How can a small helical protein hold a surface that mixes charge with grease? The site on the HTH-type transcriptional regulator SarZ, from Succinivibrionaceae, presents arginines from a strand and a loop beside a largely nonpolar patch on its helices. A partner has to accommodate both, and make up for the water it strips from any polar group it buries.

Target sequence: MEYKENHDYSCNKDITKIKQFNIRIFNQLLNEIGCTDFTCEQSFILQALWRKNELTCIEIANETGLAPNTVTVLLNNLSKNGMIERKANPKDRRQVIVRITEKGLNAKKDFDKVLSRIINIGFKDFTETEYEQFQKSLEKLCLSYENYFNSSLKEKIC

Starting binder, a 70-residue minibinder: GPWDEIVDAAEAGDEHAWAYLQQLEIEGLLPSEDEYEDLVEAWREYGQIDDPAASLQAFMAFARRRAGRQ

The predicted pose of the binder on its target:
Amino acid sequence: MEYKENHDYSCNKDITKIKQFNIRIFNQLLNEIGCTDFTCEQSFILQALWRKNELTCIEIANETGLAPNTVTVLLNNLSKNGMIERKANPKDRRQVIVRITEKGLNAKKDFDKVLSRIINIGFKDFTETEYEQFQKSLEKLCLSYENYFNSSLKEKIC
Amino acid sequence: GPWDEIVDAAEAGDEHAWAYLQQLEIEGLLPSEDEYEDLVEAWREYGQIDDPAASLQAFMAFARRRAGRQ
């Protein structure tokens, strides 16, 4: 689909609002259950580590899509809160290995409670067919922007 | 070697050192074997900047120039 003058493209603004409210609501729900161990943004890193308990920094960046300085800040905060540990890879001291702690593993139960609630808030009026179609369309859009961004970085590197 | 100075500082709790190691790895700017002395000197210099964001920005600008990126 190509750009059409006078076509309704309000979905572009809605993407920003959805991100902003999703983060705010998630943090609000964490507070309601008394969870102070992590925030919504920190959970993007924890989700990668719940799948694989030990990852390099580049693996975390690739799995989360977060900018380098964002990954650095979130890892620092997670480390200070005892959720992760960092160590130089003994086989290659140029790499940083990030390992989830027992405290970080135990936090998944609070994440799952909040995730269940935010999904019910957001999709309560969706049919399953509507949700599946929305998810497919969103994944296609996500991939288009990610591919363009990565290609533009390669063009700026001689 | 001189690289061990940065790594040892990070493991001792120096958050500037962690930030440098993490950013270099993520941006694909890690030194090749035996070509890291100027990065260590830059770490010593820019680590003196009190503001962590400014320190990291200065170091990463140096690392990108070193790699021939603009």

All structures and binding effects here are computed, not measured, and may be mistaken.

In the starting complex, the binder's first helix runs past target Arg93, offering it Asp4, Val7 and Asp8. The second helix stretches from the target's strands to its helices, where binder Ile26 meets Cys57, Ala61, Pro68 and Val71. The following binder loop lies against target Arg94. Each mutant carries one substitution in the binder and is compared with the parent, the best design so far.

## Mutant 1: Ala19Val

Ala19, in the binder's second helix, just grazes target Thr72. What does a larger, branched side chain do here?

Result: Predicted binding is unchanged, and the parent stays. Val19 rests against Thr72, and binder Gln22 gains a hydrogen bond to target Asn76. There seems to be room for valine but little reward for filling it.

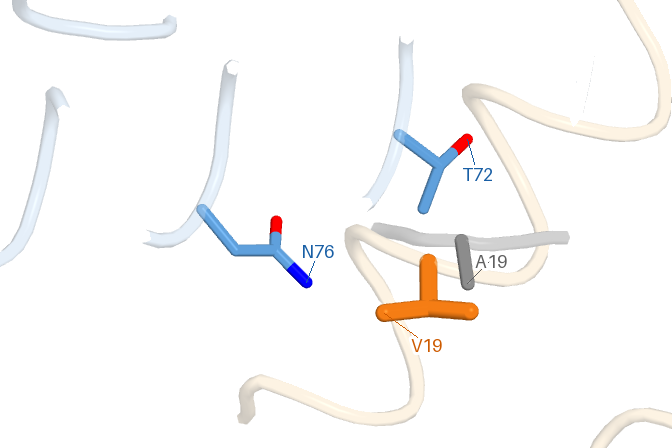
Ala19Val near target Thr72 and Asn76, with the old side chain in gray, the new one in orange and target residues in blue. Here and below, any dashes link polar atoms that lie close in one sampled model; the text counts only contacts that most of the models share.

## Mutant 2: Glu27Met

Glu27, at the end of the second helix, leans on target Pro68. How does uncharged methionine compare?

Result: The two rank about equally, so Glu27 is kept. Met27 also touches Pro68, while binder Gln23 loses its hydrogen bonds to target Thr72 and the Asn69 backbone. Touching the proline ring apparently needs no particular charge.

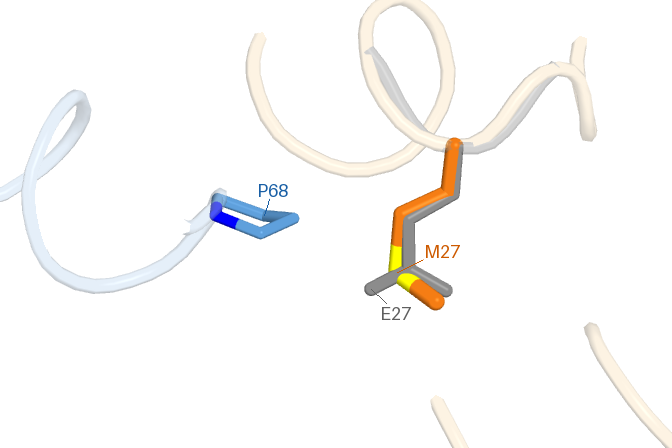
Glu27Met beside target Pro68.

## Mutant 3: Glu15Lys

Glu15, in the second helix, contacts target Asn76 and forms a salt bridge with target Arg86. What follows from reversing its charge?

Result: The calculation shows no real preference, and the parent stands. Lys15 makes no lasting contact with the target, while binder Gln22 picks up target Val96. The salt bridge appears dispensable in this setting.

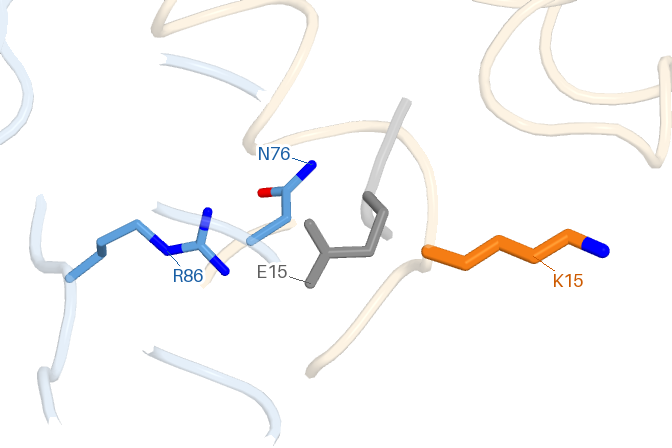
Glu15Lys with target Asn76 and Arg86.

## Mutant 4: Leu21Arg

Leu21, in the second helix, only brushes target Val96. How does a longer, positively charged side chain fare?

Result: By the model, this mutant is about as likely to bind as the parent, and it is set aside. Arg21 lies against Val96 and binder Gln22 reaches target Leu75, but binder Val7 leaves target Arg93. The gains and the loss may cancel.

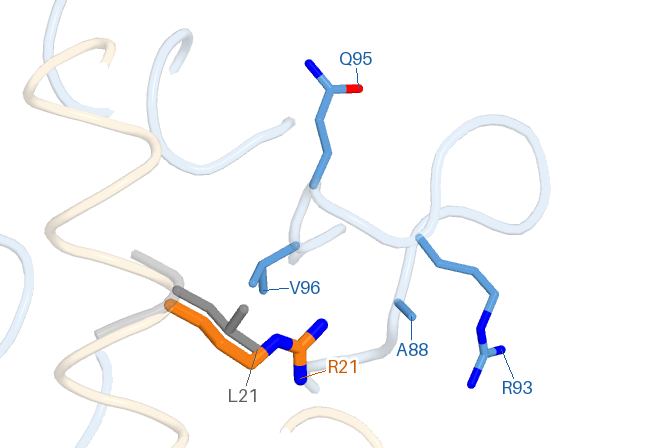
Leu21Arg among target Ala88, Arg93, Gln95 and Val96.

## Mutant 5: Arg69Glu

Arg69, in the binder's fourth helix, has no regular partner on the target. Does its charge matter to an arginine-rich site?

Result: Predicted binding holds level, so Arg69 remains. Glu69 is also out of contact, probably too remote for its charge to count.

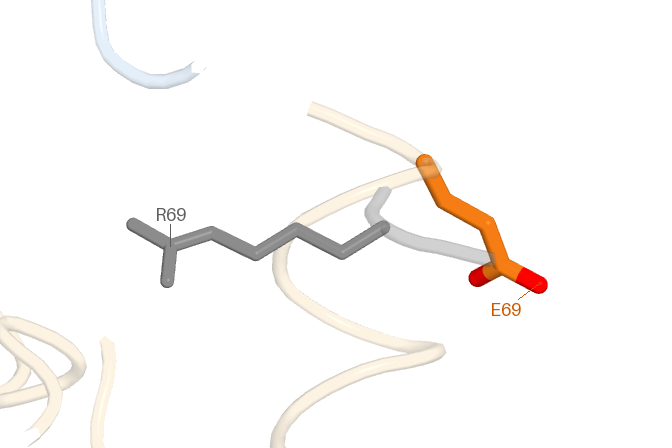
Arg69Glu, with the old binder laid onto the new pose and no target residue near enough to draw.

## Mutant 6: Ile6Met

Ile6 lies in the first helix and does not engage the target. What happens with unbranched, more flexible methionine?

Result: The mutant ranks better and becomes the parent. Met6 stays clear of the target too, though binder Gln22 now touches target Val96. That contact also appeared with Glu15Lys, to no benefit, so it is a poor explanation. Methionine may alter how the binder's helices settle together.

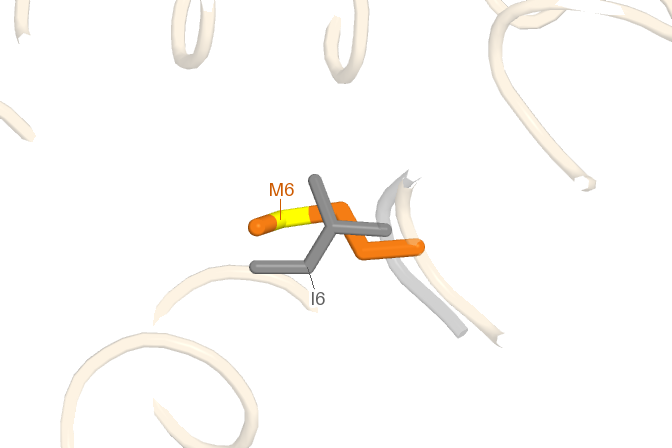
Ile6Met, with no target residue close enough to show.

## Mutant 7: Glu33Pro

Glu33, near the start of the third helix, skims target Arg94. What is the effect of a rigid proline?

Result: The calculation is indifferent, and the Met6 parent continues. Pro33 keeps the same faint contact. Proline is often tolerated in a helix's first turn, which may be why it costs nothing here.

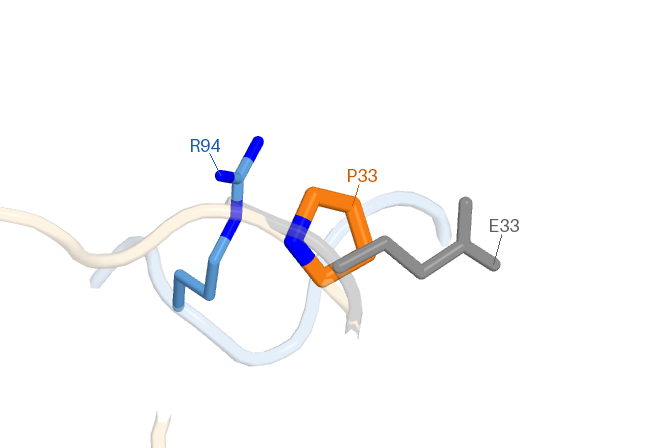
Glu33Pro near target Arg94.

## Mutant 8: Glu15Arg

In the current parent, Glu15 pairs with target Arg86. How does arginine behave in its place?

Result: Predicted binding is reduced, and Glu15 is retained. Arg15 finds no stable partner on the target. Lysine gave up the same salt bridge without penalty, so that loss is unlikely to be the whole cause. The bulkier guanidinium group may sit less easily near Arg86, or the different parent may matter.

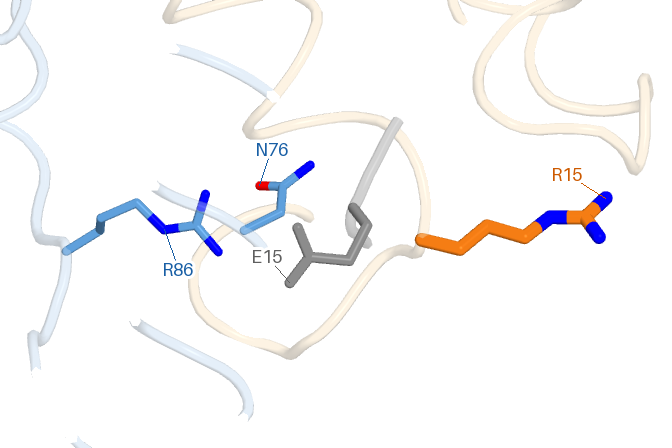
Glu15Arg with target Asn76 and Arg86.

## Mutant 9: Trp3Glu

Trp3, early in the first helix, lies against target Arg94 and hydrogen-bonds to the backbone of target Arg93. What comes of trading the ring for an acid?

Result: The substitution is predicted to weaken binding and is dropped. Glu3 has no persistent hold on the target, although binder Glu11 gains a salt bridge to Arg93. Tryptophan offers a flat face for arginine and an NH for a backbone carbonyl, and opposite charge alone evidently cannot replace these.

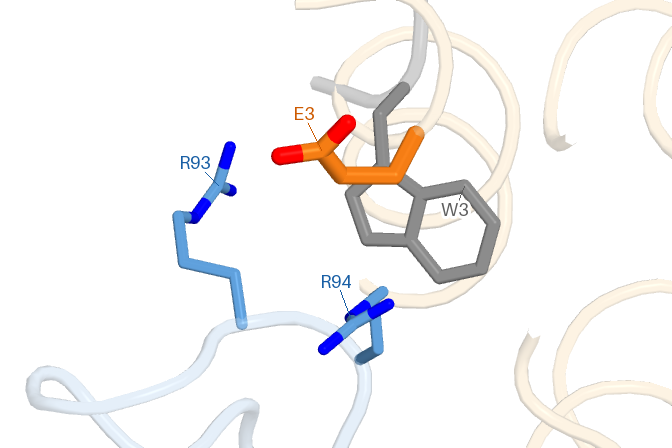
Trp3Glu beside target Arg93 and Arg94.

## Mutant 10: Glu25Leu

Glu25, in the second helix, touches target Cys57, Ile58 and Gln95 and hydrogen-bonds to the backbone of Cys57, Ile58 and Val96. How does nonpolar leucine suit this spot?

Result: It ranks worse, leaving the parent in place. Leu25 touches the same side chains but makes none of the hydrogen bonds. Binder Gln22 trades target Cys57 for a hydrogen bond to Asn76, and binder Trp3 and Glu11 add contacts with target Arg93. The likely cost is covering polar backbone groups without giving them a partner.

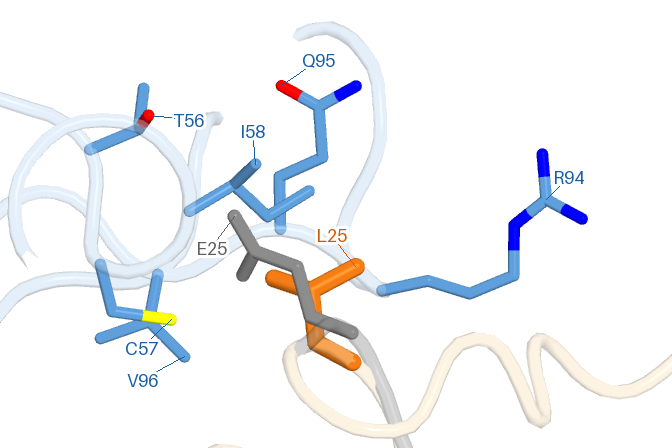
Glu25Leu amid target Thr56, Cys57, Ile58, Arg94, Gln95 and Val96.

## Mutant 11: Glu25Asn

The parent's Glu25 still bonds to the backbone of target Cys57, Ile58 and Val96. What about a shorter, neutral amide?

Result: Predicted binding is essentially the same, and Glu25 stays. Asn25 contacts Cys57 and Ile58 and hydrogen-bonds to the backbone of target Arg94 instead, while binder Gln22 again loses Cys57. Taken with leucine, this suggests that bonding to the target backbone matters more than carrying a charge.

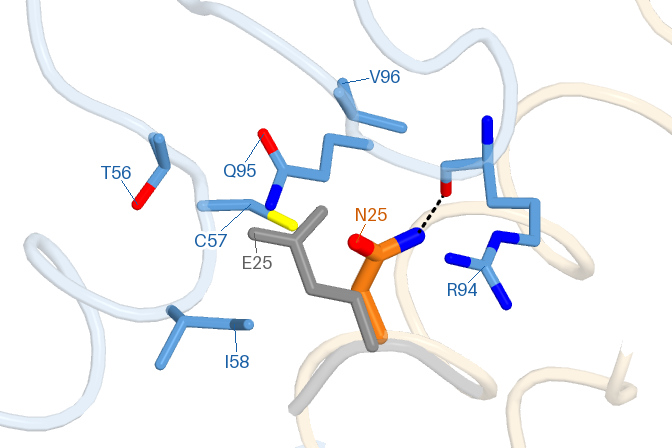
Glu25Asn amid target Thr56, Cys57, Ile58, Arg94, Gln95 and Val96.

## Mutant 12: Glu33Gln

Binder Glu33 makes only glancing contact with target Arg94. What if it keeps its shape but loses its charge?

Result: The ranking hardly moves, and the parent is kept. Gln33 has no dependable target contact. As with proline, the acid seems to have contributed little.

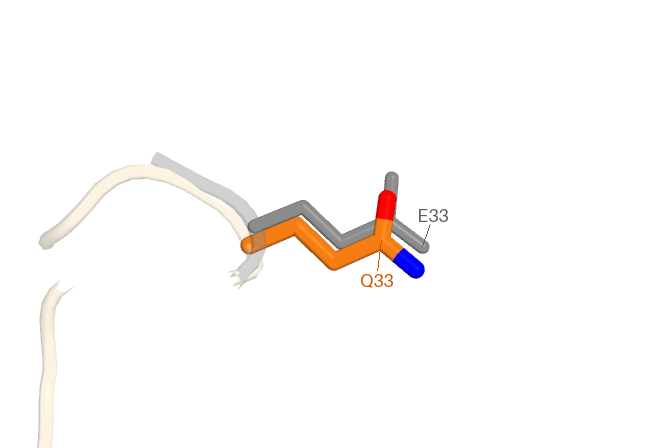
Glu33Gln, with no target residue within drawing range.

## Mutant 13: Ala12Arg

Ala12, late in the first helix, sits apart from the target. Does a long, charged side chain make a difference?

Result: The mutant is neither favored nor disfavored by the calculation, and it is not adopted. Arg12 forms no stable contact either, and presumably points into solvent.

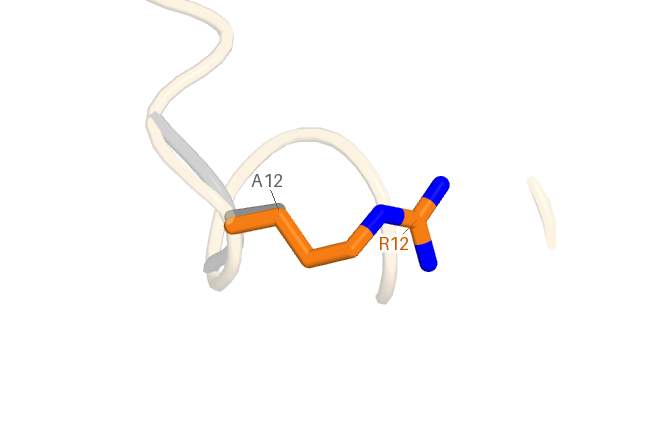
Ala12Arg, with no target residue near enough to appear.

## Mutant 14: Leu39Ile

Leu39, in the third helix, makes no consistent contact with the target. What does moving its branch point closer to the backbone do?

Result: Predicted binding is improved, and this mutant, carrying Met6 and Ile39, becomes the parent. Ile39 remains off the interface, but binder Tyr36 now meets target Arg94 and binder Glu11 forms a salt bridge with target Arg93. A shift in the binder's internal packing may present these side chains better. The salt bridge alone is no guarantee, since it also appeared with Trp3Glu and Glu25Leu.

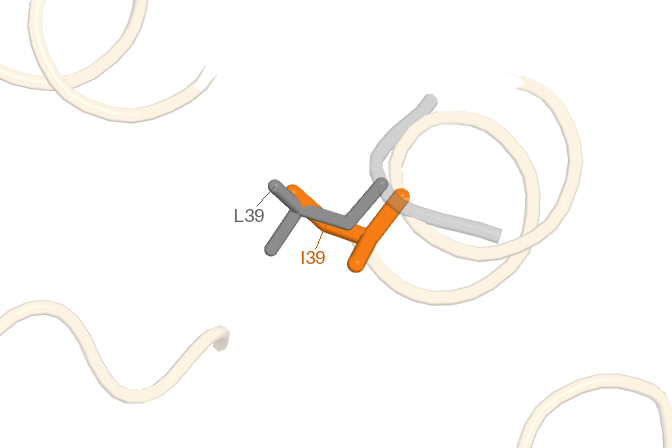
Leu39Ile, with no target residue close enough to draw.

## Mutant 15: Leu21Arg

In the new parent, Leu21 lightly touches target Arg94 and Val96. How does arginine fare in this background?

Result: This time the mutant is less likely to bind, by the model, and Leu21 is retained. Arg21 again rests on Val96, but binder Val7 and Glu11 lose target Arg93, and binder Gln22 loses Val96. Arginine may disturb the arrangement around Arg93 in both backgrounds, with this parent having more to lose.

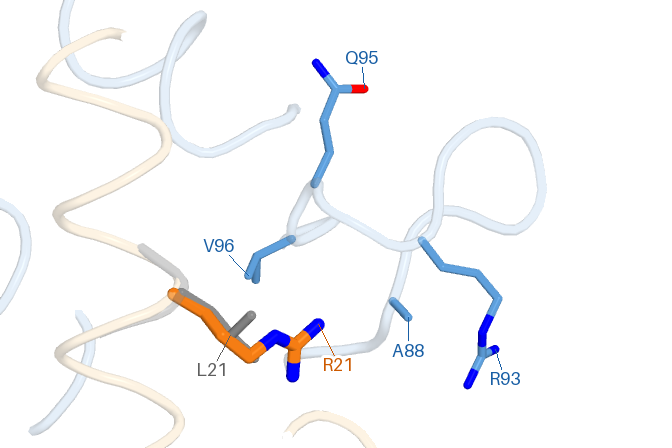
Leu21Arg among target Ala88, Arg93, Gln95 and Val96.

## Mutant 16: Glu15Tyr

Binder Glu15 still makes its salt bridge with target Arg86. What does an aromatic ring with a hydroxyl do there?

Result: The mutant ranks far worse and is discarded. Tyr15 touches and hydrogen-bonds to target Asn76, but the Arg86 pairing is gone, as are the contacts of binder Glu11 with target Arg93 and binder Tyr36 with target Arg94. Since lysine was tolerated and arginine was not, bulky end groups may be the trouble, perhaps by nudging the binder out of position.

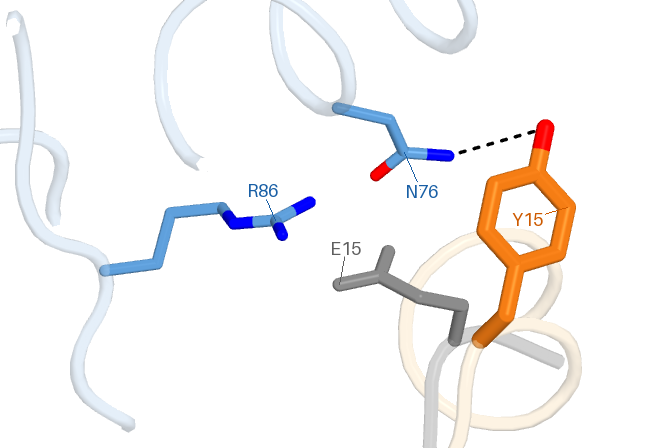
Glu15Tyr with target Asn76 and Arg86.

## Mutant 17: Leu30Phe

Leu30, in the loop after the second helix, sits against target Arg94. How does a larger, flat side chain compare?

Result: Phenylalanine is disfavored by the calculation, so Leu30 stays. Phe30 still touches Arg94, but that arginine loses its hydrogen bond to the backbone of binder Pro31 and its contact with binder Tyr36. The ring probably crowds a closely fitted space.

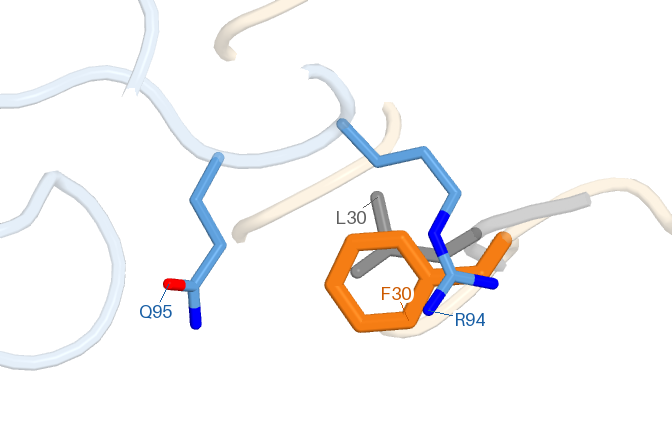
Leu30Phe beside target Arg94 and Gln95.

## Mutant 18: Trp18Lys

Trp18, in the second helix, covers target Arg86, Lys87 and Val96. What happens when lysine takes over?

Result: Predicted binding is sharply reduced, and the mutant is rejected. The model can no longer place the binder with confidence, so no new contacts can be read. Losing a broad ring and setting a positive charge beside basic target residues could both contribute.

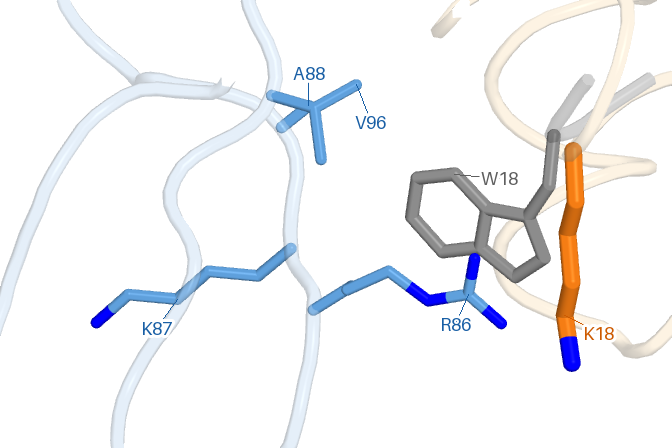
Trp18Lys with target Arg86, Lys87, Ala88 and Val96.

## What the target asks of a binder

The best design is Ile6Met + Leu39Ile, which ranks far better than the start and has a confidently predicted interface.

Final sequence: GPWDEMVDAAEAGDEHAWAYLQQLEIEGLLPSEDEYEDIVEAWREYGQIDDPAASLQAFMAFARRRAGRQ

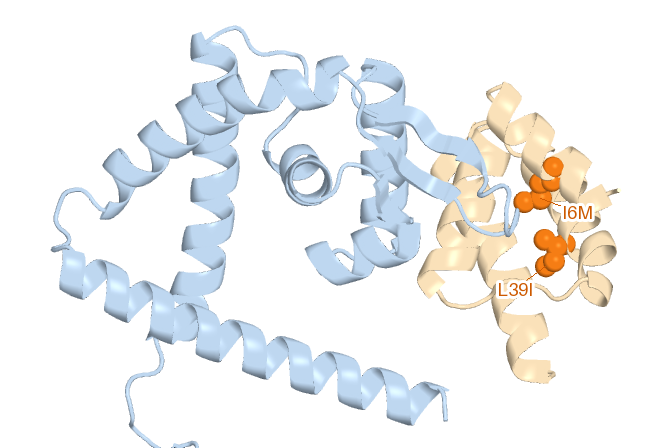
The whole final complex, with the target in pale blue, the binder in pale orange and the side chains that differ from the start as orange spheres.

The predictions favor tryptophan at binder position 18, over the target's strands, and at position 3, against its Arg93 and Arg94 loop. Position 25 suits a polar side chain that can bond to the target backbone, either glutamate or asparagine. Leucine is preferred at 21 and 30, and glutamate facing target Arg86 is unsurpassed at 15.

The modelled interface also uses the binder's acidic Asp4, Asp8 and Glu11 around target Arg93, its polar Gln22 and Gln23 near target Arg86 and Thr72, and its Ile26 on the nonpolar patch, though none of these is substituted here. Binder positions 12, 19, 27, 33 and 69 tolerate the changes tried.

The calculations argue against replacing either tryptophan with the charged residues tested, and against leucine at 25, arginine or tyrosine at 15, phenylalanine at 30 and, in the final background, arginine at 21. Both predicted gains come from conservative changes away from the interface, Met6 and Ile39, suggesting that the support behind the contacting side chains deserves as much attention as the contacts themselves.